User: How can a nanobody grip a surface where acidic side chains, which are costly to strip of water, sit among nonpolar ones? The target is a Pseudomonas membrane protein, possibly just one domain of it.

Target sequence: MKSLAAICLAVLAMSVQPGHADTIDAFIEEAAQQSLFQHNSSRIALEKATLPEVKAFARQMIADYERFDKQIRQLGQSQQMAVPTEPSVASKAKQLRLESRDDSFDRIYIDSQAETLEQKLMLFKKEALSSQNPQLKAFAQSALPDIEKQAKTARDLQEKLKPSAGEIRQPLTNGKQSKL

Starting nanobody: QVQLQESGGGLVQAGGSLTLSCAVSGLTFSDSFMGWFRQAPGKEREFVAAISGFLGSTYYTDSVKGRFTISRDNAKNTVFLQMNSLKPEDTAVYYCAALSGRRSIYYDRPSYYQYWGQGTQVTVSS

A model of the two together, with the target as the first chain:
């Protein structure tokens, strides 16, 4: 339904046209960049992870991203907000470091996903509670259950993959992650 | 008082490269949205590139994609524009621009930016 009308005029409206004014919004940029990092890292994990449950997590993250990407692109079009399609330099550097690891890949990948998901939770909770844009607020509210589920799964895997310094020794969810 | 100072302009042959720099003082650089604009004689000032103060996403006008790269160094409070494969059509005065304290910005609209540099001339000869 929407495709033909968009092809005739909207295709060029998404480029540098006179009078076209997309904004860059902090929530959209951060949400898109975090999801791009998770998607790209999860594709690496499909090739390099060794544990079946880590591969399964990576598959789920890729599948969830496909729906998320569609939703945030539609939201960006409707709000005239630019949605980044390329990873930031920092995100590319993280991906390169991940690709260079052979030993401990599974743990390093899960640690990075857990850290990103904690940041994503804080970002989406803030937007869901305090956004002055009703469409962004509703999008954040609708996405939160999936993000919470992903974060729980990542934390559980993170705990399983810690060097088992004794089952009674505590989770070493140390200070390297989710610092704000 | 906020100051933006461009440098690195000059005369270069078509196909050549230049790096522009913009030193920024008087604002919190690390969360500032930075942009490059240019103005050729007889034309309006036009958007070239921008780098966000959020997570550093970059945005480019179509005519420079693949040839120009915007970057920032927060330790030096400096934004850069690497210009490769220069064409005579790139001849213009290049301006650095900044905005801070905004969640949303029209990245390609000069009127939305609060602070401007003096400009640096780039001339590309054939």
């Amino acid at each position: 339904m929407k495709s033909l009308a968009a092809i005739c005029l909207a295709v060029l409206a998404m480029s540098v046209q006179p009078g076209h004014a997309d904004t860059i919004d902090a929530f959209i940029e951060e949400a898109a960049q975090q999801s791009l990092f998770q998607h790209n890292s999860s594709r690496i994990a499909l090739e390099k992870a060794t544990l079946p449950e880590v591969k399964a997590f990576a598959r789920q993250m890729i599948a969830d991203y496909e729906r998320f990407d569609k939703q945030i692109r539609q939201l960006g079009q409707s709000q005239q907000m630019a949605v980044p399609t390329e990873p930031s330099v920092a995100s590319k550097a993280k991906q390169l470091r991940l690709e260079s690891r052979d030993d401990s890949f599974d743990r390093i990948y899960i640690d990075s996903q857990a850290e990103t998901l904690e940041q994503k939770l804080m970002l989406f909770k803030k937007e869901a509670l305090s956004s002055q844009n009703p469409q962004l607020k509703a999008f954040a509210q609708s996405a939160l259950p999936d993000i919470e589920k992903q974060a729980k799964t990542a934390r559980d895997l993170q705990e399983k993959l810690k060097p088992s310094a004794g089952e009674i020794r505590q989770p070493l969810t140390n200070g390297k992650q989710s610092k704000l | 008082q906020v100051q933006l100072q461009e440098s690195g302009g000059g005369l270069v042959q078509a196909g050549g490269s230049l790096t522009l720099s913009c030193a920024v003082s008087g604002l919190t650089f690390s969360d500032s949205f930075m942009g490059w604009f240019r103005q050729a004689p007889g034309k309006e000032r036009e958007f070239v590139a921008a780098i966000s103060g959020f997570l550093g996403s970059t945005y480019y006008t179509d005519s420079v994609k693949g040839r120009f790269t915007i970057s920032r160094d927060n330790a030096k409070n400096t934004v850069f524009l690497q210009m490769n494969s220069l064409k005579p059509e790139d001849t213009a005065v290049y301006y650095c621009a900044a905005l801070s304290g905004r969640r949303s910005i029209y990245y390609d609209r000069p009127s939305y930016y609060q602070y401007w540099g003096q400009g640096t001339q780039v001339t590309v000869s054939s």

Expert: Buried charges generally need polar partners, while nonpolar groups need a close fit. All structures and verdicts here come from computation, with no affinity measured. Numbering runs sequentially along each chain, without an antibody scheme. Each candidate edits the reference, the best binder design so far, initially your starting sequence.

User: Is G56A, in CDR2, predicted to be the better binder?

Expert: No, it is predicted to be worse. Neither design has a reliable pose, so contacts cannot say why.

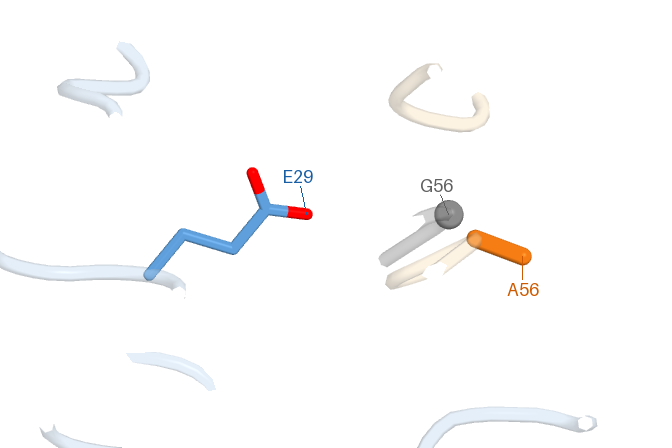
G56A near target E29, with the old side chain gray, the new one orange and target residues blue. The close-ups each come from a single predicted structure, whose polar contacts are dashed; the text follows the consensus of the predictions, so the two can differ.

User: Gain, loss or no change from Y59L, also in CDR2?

Expert: A large predicted gain, making this the reference. A credible complex emerges, with binder L59 against target I24. Leucine plausibly fits that nonpolar neighbor better than the larger, hydroxyl-bearing tyrosine.

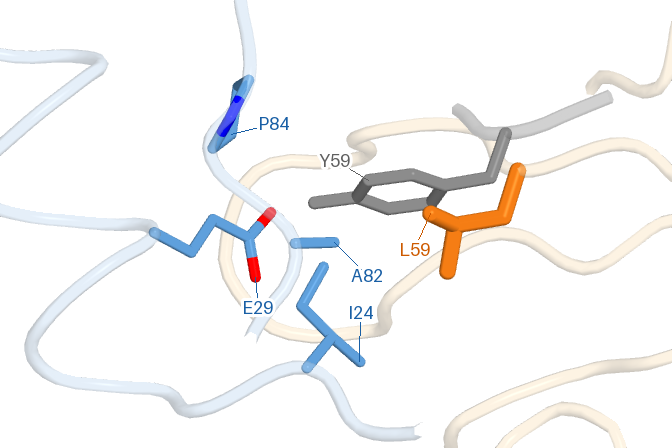
Y59L with target I24, E29, A82 and P84.

User: Rank S104D, in CDR3, against the reference.

Expert: The reference is predicted to bind far more strongly. Serine hydrogen-bonds to target D25, whereas the candidate has no dependable pose. Two neighboring carboxylates probably repel.

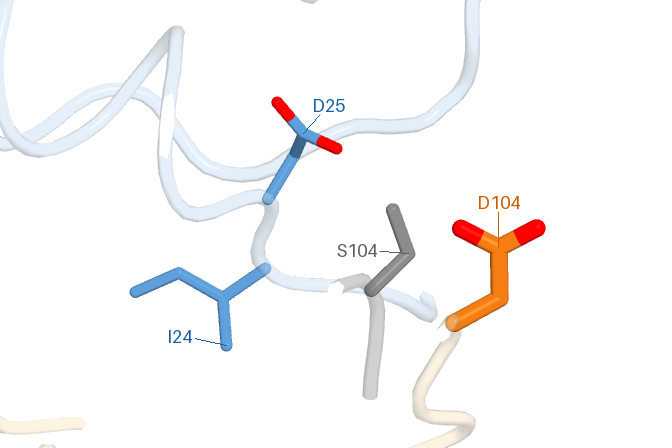
S104D overlaid on the reference pose, with target I24 and D25.

User: Describe how L55Y, in CDR2, binds by comparison.

Expert: More tightly, in the prediction, so it becomes the reference. Tyrosine keeps leucine's packing against target helix residues E29, E30 and Q33 and adds a hydrogen bond to E30. That may outweigh the lost backbone hydrogen bond from binder S57 to target E29.

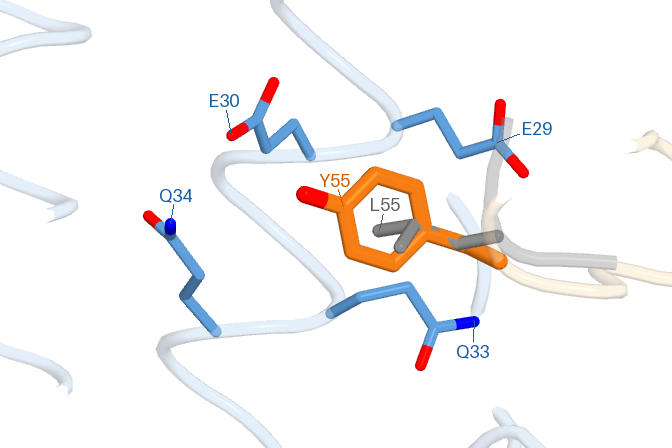
L55Y with target E29, E30, Q33 and Q34.

User: Would I regret ordering L59V?

Expert: Probably, as predicted binding worsens. The shorter valine only grazes target I24, suggesting that reach matters. Binder S57 regains its bond to target E29, but binder Y55 loses its bond to target E30.

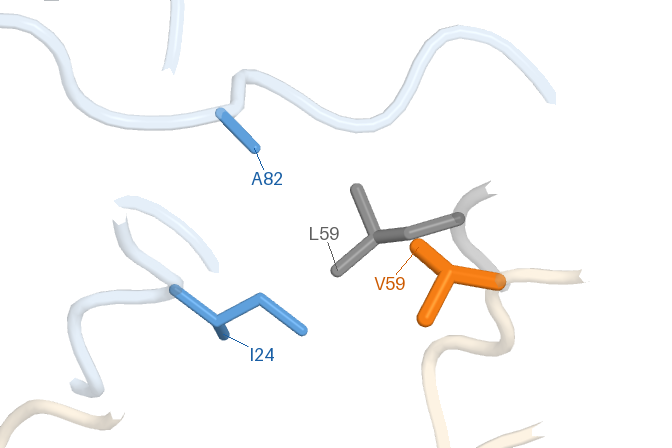
L59V with target I24 and A82.

User: Would F33Y, in CDR1, compromise the hold?

Expert: Likely, with a large predicted loss. Phenylalanine rests against target I24, and tyrosine yields no trustworthy pose. The added hydroxyl may crowd this nonpolar contact.

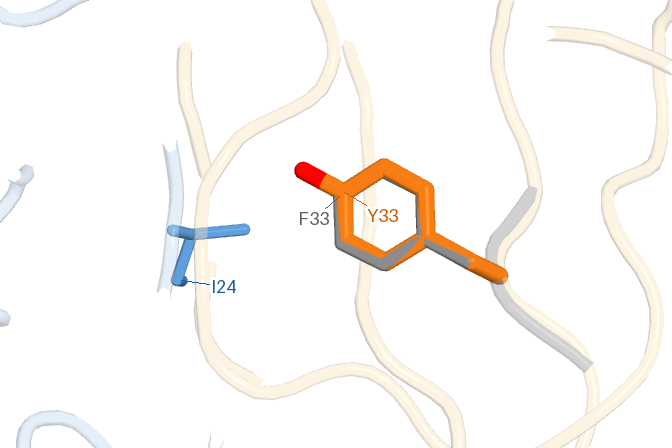
F33Y overlaid on the reference pose, with target I24.

User: Is L59P predicted to bind better?

Expert: No, far worse, with the placement now uncertain. Proline lacks leucine's reach toward target I24 and may also distort the binder's backbone.

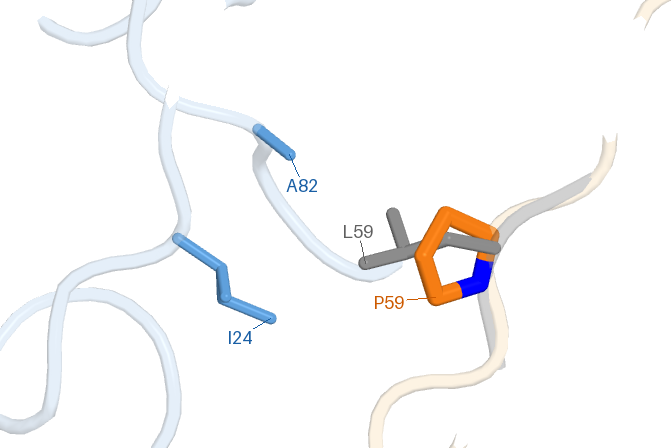
L59P overlaid on the reference pose, with target I24 and A82.

User: Gain, loss or no change from F33L+Y106F?

Expert: A large predicted loss, with no convincing complex. In the reference, binder F33 contacts target I24, and Y106 in CDR3 lies against target D22 and T23. One edit removes a ring and the other a hydroxyl, but their effects cannot be separated.

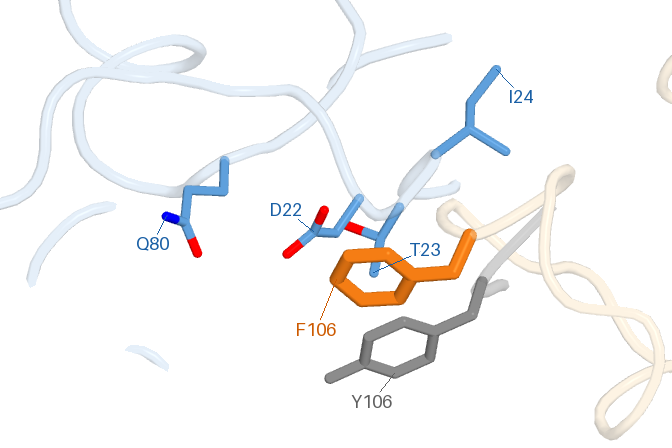
Y106F overlaid on the reference pose, with target D22, T23, I24 and Q80.

User: Which binds more strongly, I105S in CDR3 or the reference?

Expert: The reference, by a wide predicted margin. Isoleucine forms a backbone-to-backbone hydrogen bond with target I24. Serine could too, yet the pose becomes unreliable. Perhaps the branched side chain favors the extended shape this pairing needs.

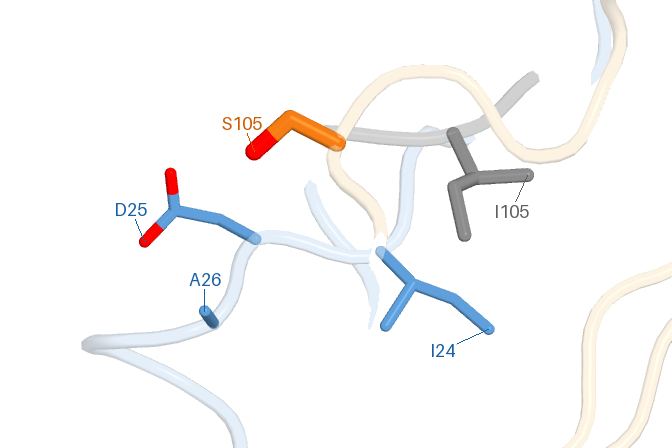
I105S with target I24, D25 and A26.

User: How does R103H, in CDR3, compare?

Expert: It is predicted to bind far more weakly, without a settled pose. Arginine lies along target D25, forms salt bridges with D25 and E127, and hydrogen-bonds backbone to backbone with A26. Histidine, shorter and mostly neutral, presumably cannot bridge both acids.

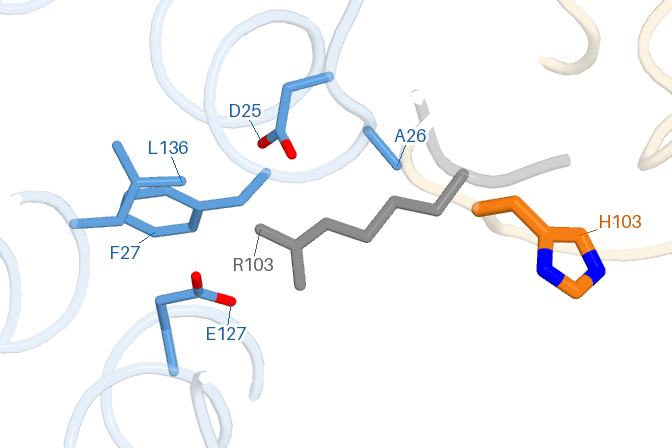
R103H with target D25, A26, F27, E127 and L136.

User: Is G56N an order I'd regret?

Expert: Probably, since predicted binding drops sharply and the pose is doubtful. Glycine only brushes target E29, so contacts explain little. With alanine also worse, the loop may need glycine's backbone freedom.

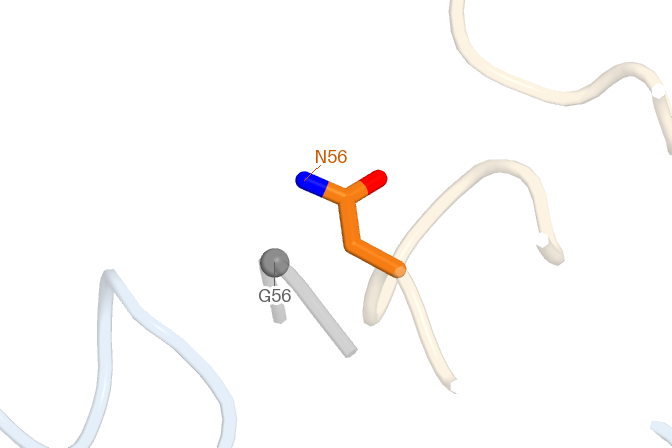
Close-up of G56N, with no target residue near enough to draw.

User: Would Y107L, in CDR3, loosen the hold?

Expert: Yes, greatly, by prediction. Tyrosine spreads across target D22, T23 and I24, while leucine gives no credible placement. A broad ring probably covers this stretch better.

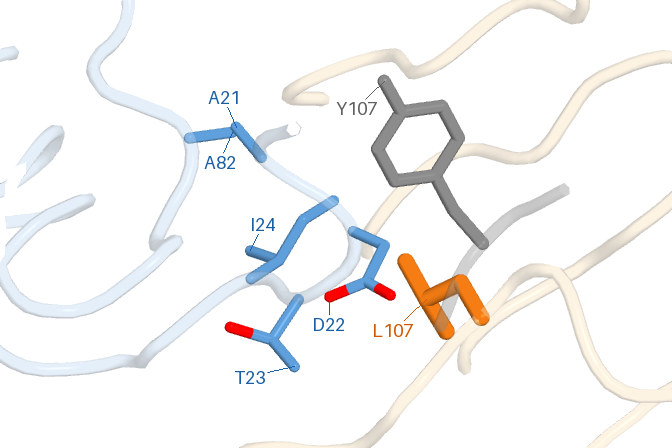
Y107L with target A21, D22, T23, I24 and A82.

User: Is Y106Q predicted to be better?

Expert: No, comparable, so the reference stays. Glutamine loses most of tyrosine's contact with target D22 and T23. Meanwhile, binder Y107 gains packing against target A21 and a backbone pairing with D22, which may compensate.

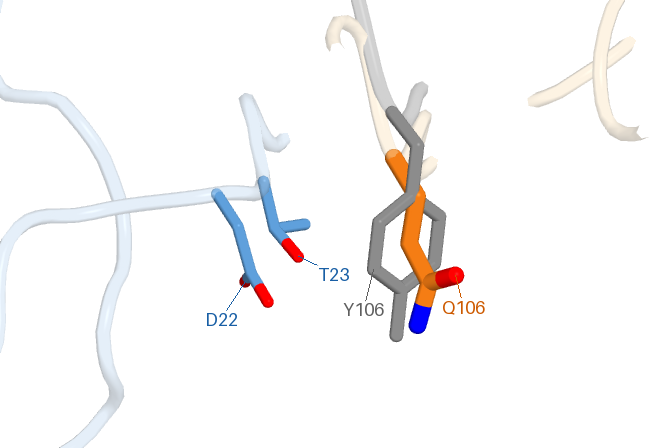
Y106Q with target D22 and T23.

User: Gain, loss or no change from R103D?

Expert: A large predicted loss, leaving no dependable pose. A negative charge replaces the positive one that bridges target D25 and E127. Together with histidine, this points to a need for a long cation.

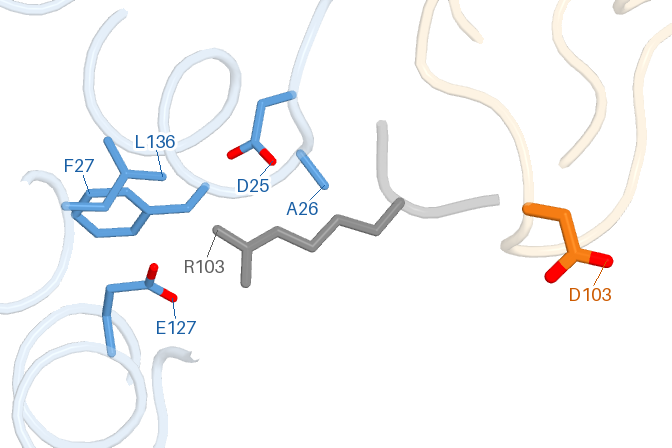
R103D overlaid on the reference pose, with target D25, A26, F27, E127 and L136.

User: Rank Y106G against the reference.

Expert: The reference appears far stronger, and the candidate's placement is uncertain. Glycine removes the side chain touching target D22 and T23 and may make the loop too flexible.

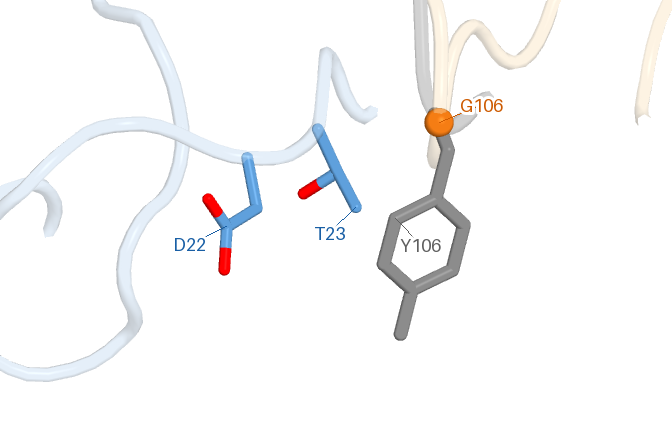
Y106G overlaid on the reference pose, with target D22 and T23.

User: Describe how Y106A binds.

Expert: Far more weakly than the reference, in the prediction, with no reliable pose. Alanine also gives up the ring beside target D22 and T23. Since glutamine is tolerated with little contact, lost packing alone does not explain this.

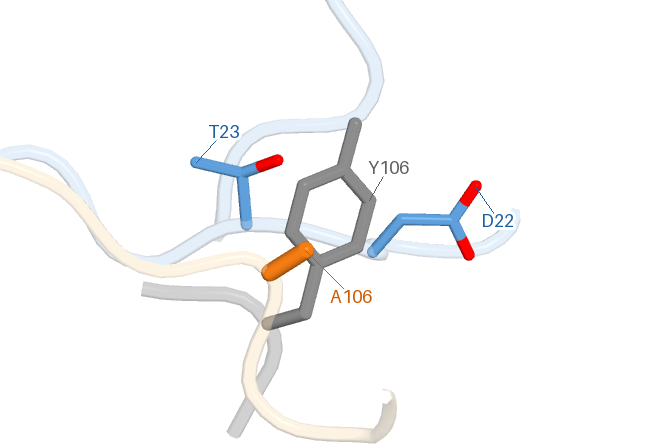
Y106A with target D22 and T23.

User: Would I regret S52R+S104F?

Expert: Probably, as predicted binding is far worse and no convincing complex forms. Binder S52, in CDR2, hydrogen-bonds to target E29, and S104 to target D25. Either bulky replacement could clash, even though arginine's charge suits an acid, so neither can be singled out.

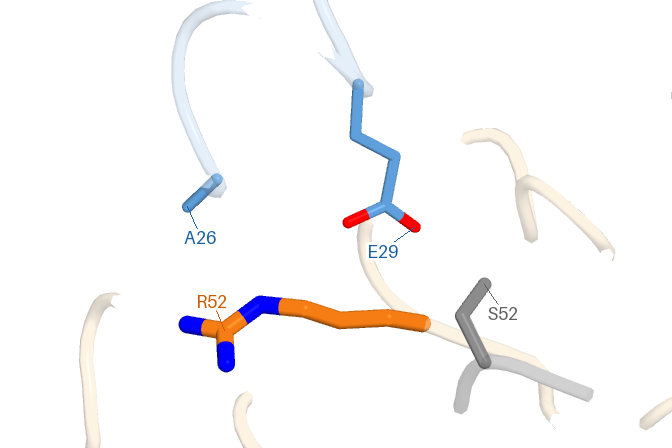
S52R with target A26 and E29.

User: Would Y106P+D108N, both in CDR3, compromise the hold?

Expert: Unlikely. The hold is predicted to tighten, and this becomes the reference. Proline only skims target D22 and T23. Binder N108 settles against target D22, whereas the aspartate merely grazes H20 and D22. Binder Y107 also gains the contacts with target A21 and D22 seen with Y106Q. Proline may stiffen the loop and asparagine may relieve repulsion, but neither edit is tested alone.

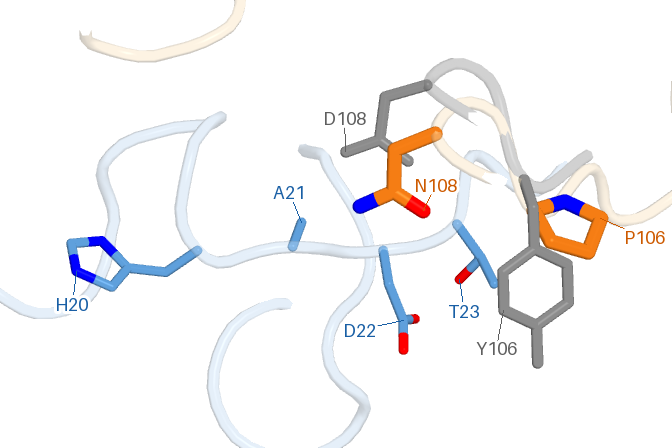
Y106P+D108N with target H20, A21, D22 and T23.

User: Which design is best overall?

Expert: The one carrying L55Y+Y59L+Y106P+D108N. It has a confidently modelled interface and is predicted to bind far better than the start.

Final sequence: QVQLQESGGGLVQAGGSLTLSCAVSGLTFSDSFMGWFRQAPGKEREFVAAISGFYGSTLYTDSVKGRFTISRDNAKNTVFLQMNSLKPEDTAVYYCAALSGRRSIPYNRPSYYQYWGQGTQVTVSS

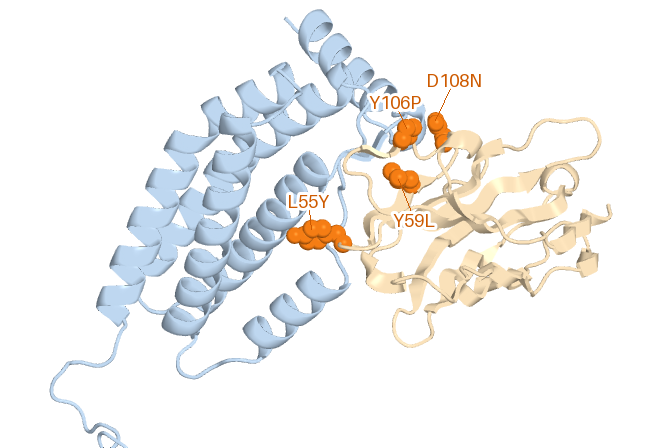
The final complex, with the target pale blue, the binder pale orange and changed side chains as orange spheres.

User: What does this target want from a binder?

Expert: The predictions favor nonpolar packing around target I24, supplied by binder F33 and L59. They also favor a CDR3 that pairs its backbone with target A26, I24 and D22, through binder R103, I105 and Y107. Arginine at 103 bridges target D25 and E127, the small hydroxyl of S104 meets D25, and the ring of Y107 covers A21 through I24. Proline at 106 and neutral asparagine at 108 are supported only as a pair.

Along the target helix, the predictions favor tyrosine at binder 55, beside the retained G56. In the final model, Y55 packs against target E29, E30, Q33 and nearby S88, although its earlier hydrogen bond to E30 is absent. Binder S52 and S57 hydrogen-bond to target E29, and S57 also to Q33.

The predictions argue against acids at binder 103 or 104, smaller replacements at 103, 105 or 107, and glycine or alanine at 106. They also disfavor tyrosine at 33, alanine or asparagine at 56, and tyrosine, valine or proline at 59.